Student: Here are a DUF424 domain-containing protein and a 91-residue minibinder designed against it.

Target: MYAKKHVKTIDDGSKRSVLALCDATVLGKVLEEGKVFLDLKTNAGFYNGTLVKPLQAQTMLEEALVDAHCSINAVGEKSVSCLAKALPSFKPEKTKSVQGVPHAHVYRV

Starting binder: QSIAELERMLDDLADQIKDQQKKIHRMIQSGKSSKAELRAAAKELNRLIIEFLRVEKRLLGGGVKEIIVTEGFQPVMLPDGEEYAPYFNIQ

How does the binder sit?

Tutor: Its first helix lies against target E32, K35, F37 and T42. Its first strand pairs, backbone to backbone, with the target strand carrying H105 and Y107, and L53 on its second helix also meets that tyrosine. Later stretches reach target F46, H6 and R16. All structures and outcomes here are computed, and none has been checked by experiment.

Student: What happens with the binder mutations K18→H + I67→K?

Tutor: This candidate comes out behind in the prediction, so the start remains the running best. In helix 1, binder K18 forms a salt bridge with target E32, hydrogen bonds to the G34 backbone and lies along K35, V36 and F37. The shorter histidine keeps only a hydrogen bond to E32 and contact with K35. In strand 1, K67 preserves the backbone bond to target Y107 but loses isoleucine's contact with V109. Either loss could be responsible.

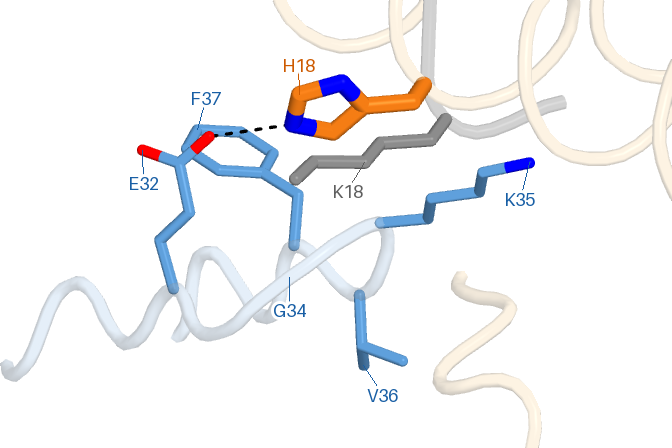
Binder K18→H near target E32, G34, K35 and F37, with the old side chain gray, the new one orange and target residues blue. Throughout, dashed lines are the polar contacts of just the one model drawn; the text follows the consensus of the predictions, so the two can differ.

Student: And E71→Q + F73→L, in the loop after strand 1?

Tutor: The pair is predicted to be advantageous and becomes the running best. Binder Q71 gives up a salt bridge to target K96 and only grazes V36 and H103. Like the phenylalanine, L73 rests on target Y107 and bonds to H105 through its backbone, but it adds a backbone hydrogen bond to Y107. The smaller side chain may let the loop settle better, though neither mutation is tested alone.

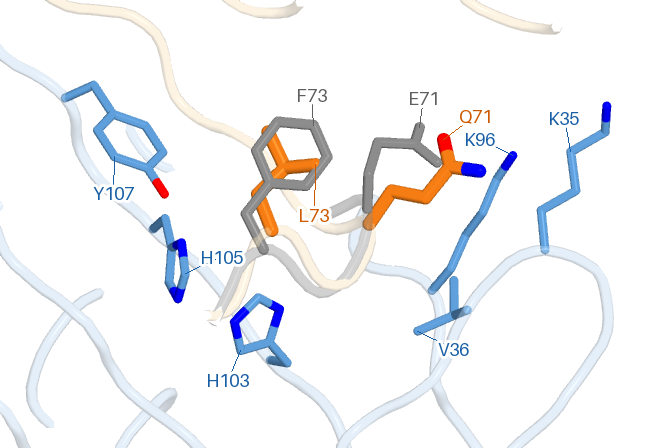
Binder E71→Q + F73→L with target K96, H103, H105 and Y107.

Student: What does E83→V do in strand 3?

Tutor: It comes out ahead in the prediction and is carried forward. The glutamate touches only target H6, whereas valine touches both H6 and F46. A compact hydrophobic group probably suits these rings better than a charged one.

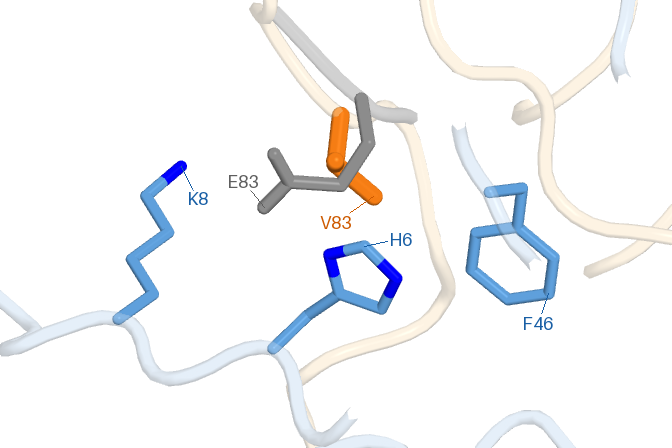
Binder E83→V beside target H6, K8 and F46.

Student: How about D11→E in helix 1?

Tutor: It is predicted to be tolerated, with no gain, so D11 stays. The aspartate forms a salt bridge with target K35, which the longer glutamate hardly touches. That bridge appears dispensable.

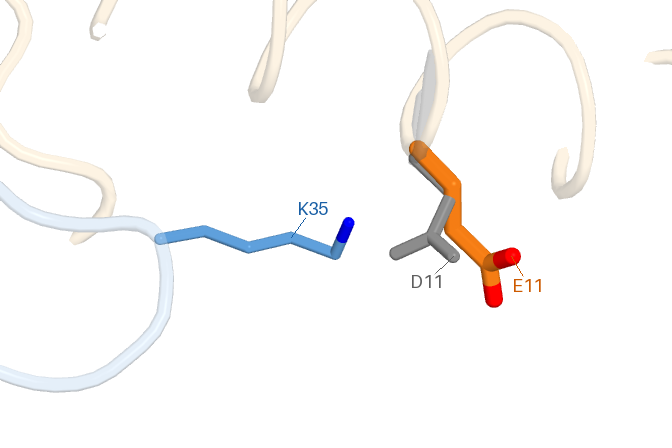
Binder D11→E next to target K35.

Student: And D11→L + L53→E?

Tutor: That is predicted to be severely damaging, and it is dropped. Binder L11 still touches target K35, without the salt bridge. In helix 2, E53 loses leucine's contact with target Y107 and finds no stable partner. Since the previous candidate loses the same bridge harmlessly, suspicion falls on placing a charge at the hydrophobic position 53, although L11 could contribute.

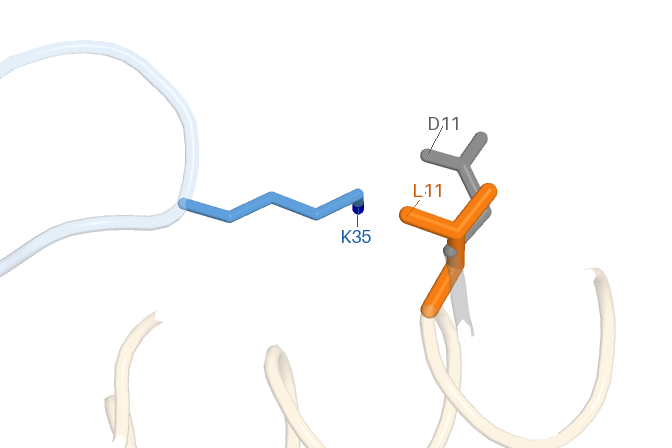
Binder D11→L next to target K35.

Student: What comes of L59→K + E66→M?

Tutor: The prediction is level, and the running best stands. Binder position 59, in helix 2, has no lasting target contact with either residue. In the loop before strand 1, M66 loses glutamate's salt bridge to target R108, keeps V106 and adds L87. Hydrophobic contact may offset the lost charge pair.

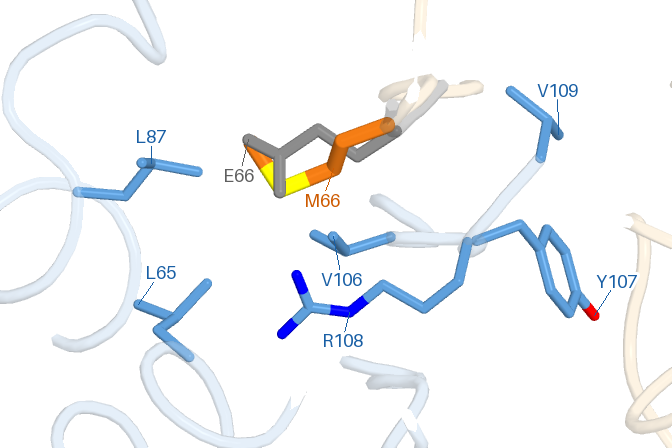
Binder E66→M among target L87, V106 and R108.

Student: What about D11→E + F88→L?

Tutor: These are predicted to be tolerated, but are not kept. Binder E11 again lets go of the bridge to target K35. In the binder's tail loop, leucine meets target I10 as phenylalanine does, so the ring seems unnecessary there.

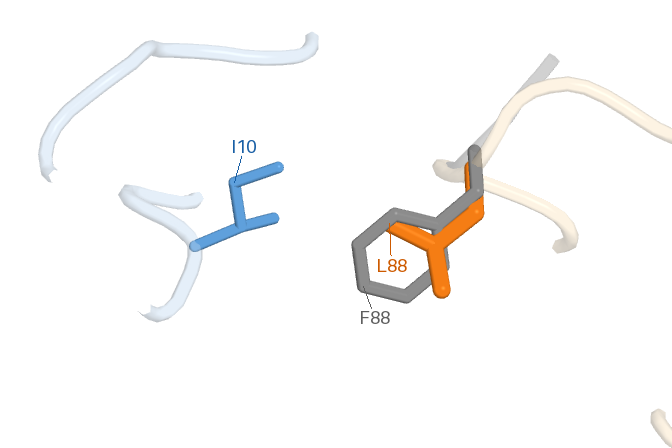
Binder F88→L beside target I10.

Student: How does V69→F + L73→V fare?

Tutor: It comes out neither ahead nor behind in the prediction, so nothing is carried forward. Binder position 69 trades its strand bond to target H105 for side-chain contact with L87, S89, F90 and V106. V73 leaves target Y107, touching H105 and bonding through its backbone to target N73. The strand pairing also slips by a residue, so gains and losses may cancel.

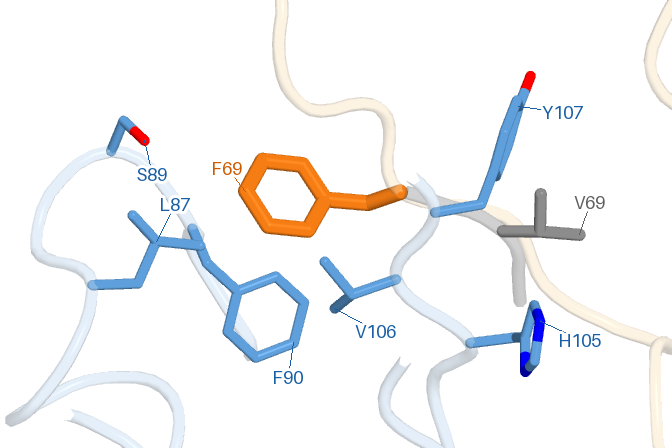
Binder V69→F among target L87, S89, F90 and V106.

Student: And Y87→F + F88→L in the tail?

Tutor: This is predicted to be tolerated, leaving the running best unchanged. Binder F87 keeps tyrosine's contacts with target K8, R16, S17 and V18, though a backbone hydrogen bond to R16 goes. L88 leaves target I10 and just brushes R108. Neither the hydroxyl at 87 nor the ring at 88 looks essential.

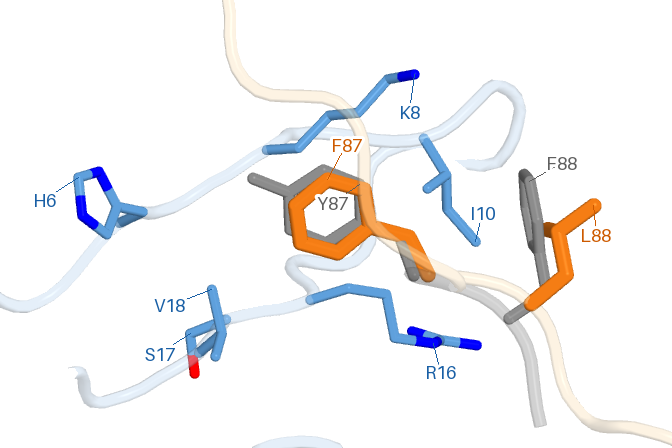
Binder Y87→F + F88→L with target K8, I10, R16 and V18.

Student: What follows from M77→R + I90→A?

Tutor: The candidate ties in the prediction and is set aside. In strand 2, R77 keeps methionine's backbone bond to target N43 and its contacts with G45 and F46, but brings a positive charge near K4. In the tail, A90 loses a backbone bond to target R108 and contact with V109. A new salt bridge from binder E82 to target K8 may partly compensate.

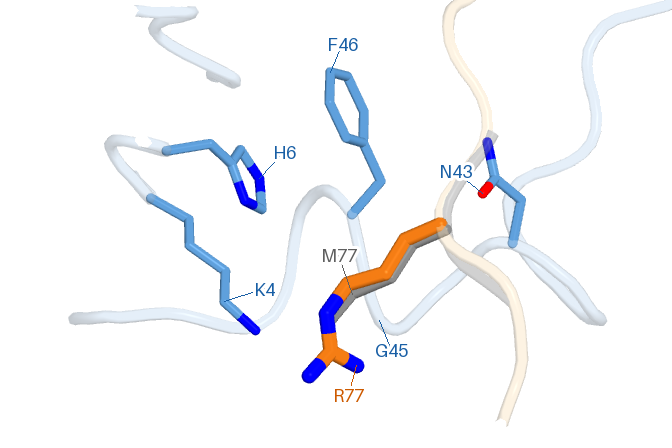
Binder M77→R near target K4, N43, G45 and F46.

Student: What about E66→R + T70→S, at either end of strand 1?

Tutor: Together they come out ahead in the prediction and join the running best. Binder R66 loses glutamate's contacts with target V106 and R108, but takes over the backbone bond to V109 from binder K65. S70 leaves target T95 and H103 to pair with the H105 backbone. The strand thus shifts by a residue, bringing binder I67 against target L87 and V106. This may fit better, but a similar slip with V69→F + L73→V brings no gain, and neither mutation can be credited alone.

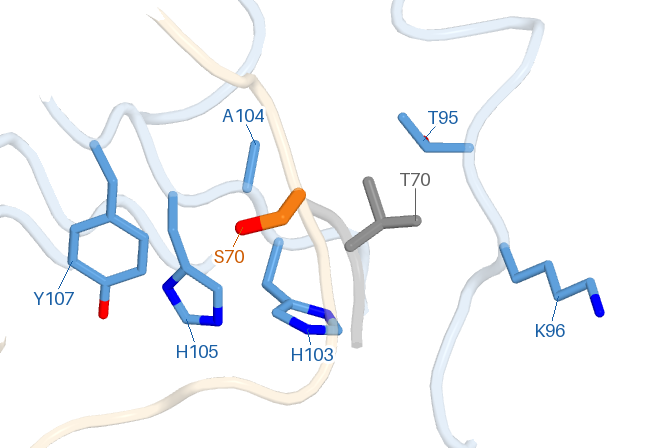
Binder T70→S with target T95, H103 and H105.

Student: Does F88→V change anything?

Tutor: It is predicted to be neutral and is not adopted. By now binder F88 only skims target I10 and R16, and valine does much the same, so there is probably little to lose.

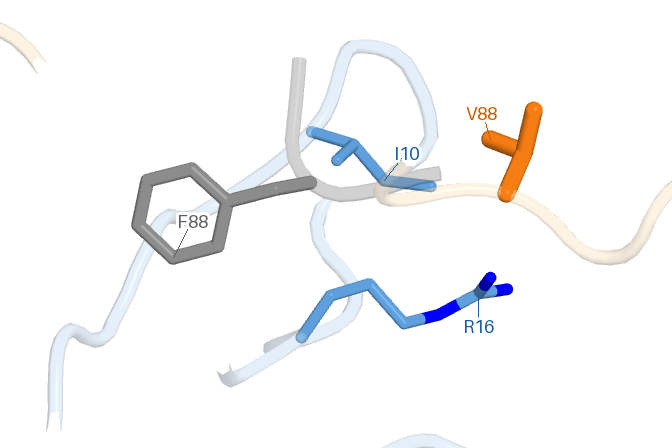
Binder F88→V near target I10 and R16, with the old binder laid onto the new pose.

Student: And I28→V in helix 1?

Tutor: That is predicted to be tolerated, without benefit, so I28 remains. Both side chains rest on target T42, suggesting that isoleucine's extra carbon adds little.

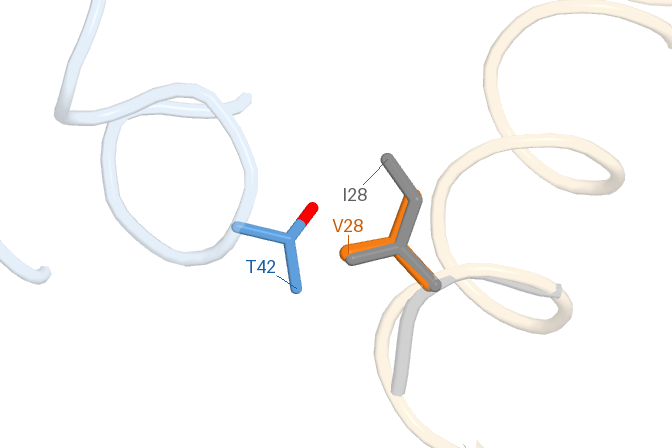
Binder I28→V beside target T42.

Student: How does K22→R + P75→Q turn out?

Tutor: It is predicted to be damaging, and the running best holds. In helix 1, R22 retains the salt bridge to target E32 and contact with F37. Q75 still meets target N43 and F46, and adds hydrogen bonds to N73 and Y107. In the same loop, however, binder Q71 loses contact with target H103, and G72 its bond to H105. Proline's rigidity may hold this loop in shape, though the arginine cannot be cleared.

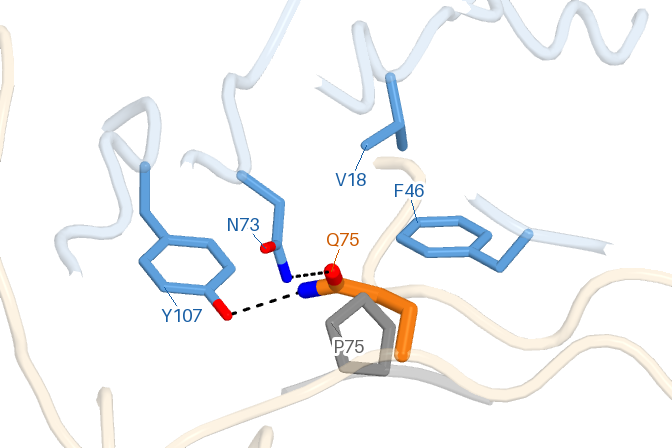
Binder P75→Q among target V18, F46, N73 and Y107.

Student: What happens with S70→D + F88→A?

Tutor: The prediction is about even, and neither is kept. Binder D70 swaps pairing with target H105 for contacts with T95, K96 and H103, while the bond to V109 returns to binder K65. The strand appears to slide back at no clear cost, so its alignment alone does not explain the outcomes. A88, like phenylalanine, hardly reaches the target.

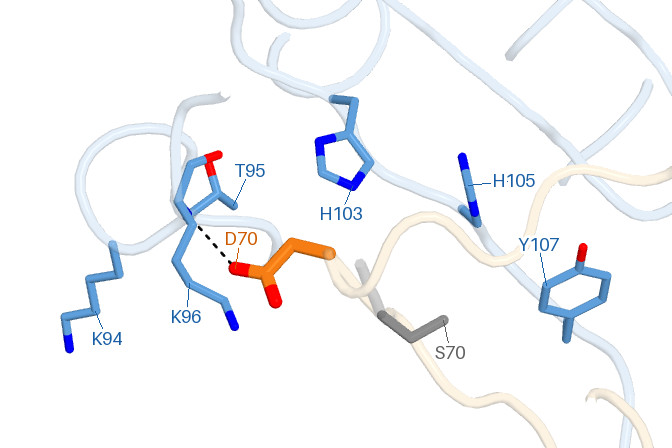
Binder S70→D with target T95, K96, H103 and H105.

Student: And I68→S + V76→H?

Tutor: The pair is predicted to be tolerated but does not displace the running best. In strand 1, S68 keeps the backbone bond to target Y107 and loses contact with V109, which binder L53 picks up. In strand 2, H76 rests against target N43, which valine only grazes. These small exchanges may balance.

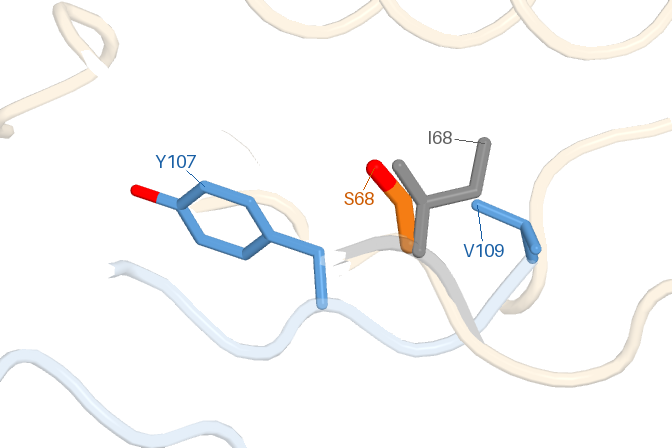
Binder I68→S beside target Y107 and V109.

Student: Which design is best overall?

Tutor: The one carrying E66→R + T70→S + E71→Q + F73→L + E83→V. It comes out far ahead of the start in the prediction, with a confidently modelled interface.

Final binder: QSIAELERMLDDLADQIKDQQKKIHRMIQSGKSSKAELRAAAKELNRLIIEFLRVEKRLLGGGVKRIIVSQGLQPVMLPDGEVYAPYFNIQ

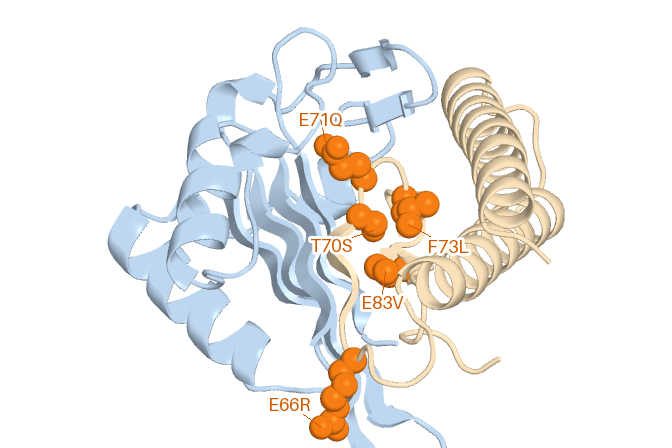
The whole final complex, with the target pale blue, the binder pale orange and side chains that differ from the start as orange spheres.

Student: So what does this target want from a binder?

Tutor: The predictions favor a strand that pairs with the backbone of target H105, Y107 and V109, followed by a loop whose backbone bonds to H103, H105 and Y107. In this binder, that means R66 together with a small S70, and a neutral Q71 together with an aliphatic L73. They also favor hydrophobic side chains on the target's rings: most clearly binder V83 on H6 and F46, and probably L53 on Y107 and a rigid P75 on F46. On helix 1, the best design keeps long, positive K18 and K22 beside target E32.

Binder positions 28 and 88 accept smaller side chains, and the salt bridge from position 11 seems optional. The changes to avoid, each seen only within a pair, are a charge at 53 or 67, a shorter residue at 18 and loss of the proline at 75. Extra polar contacts are no guarantee of better predicted binding, especially when neighboring contacts are lost.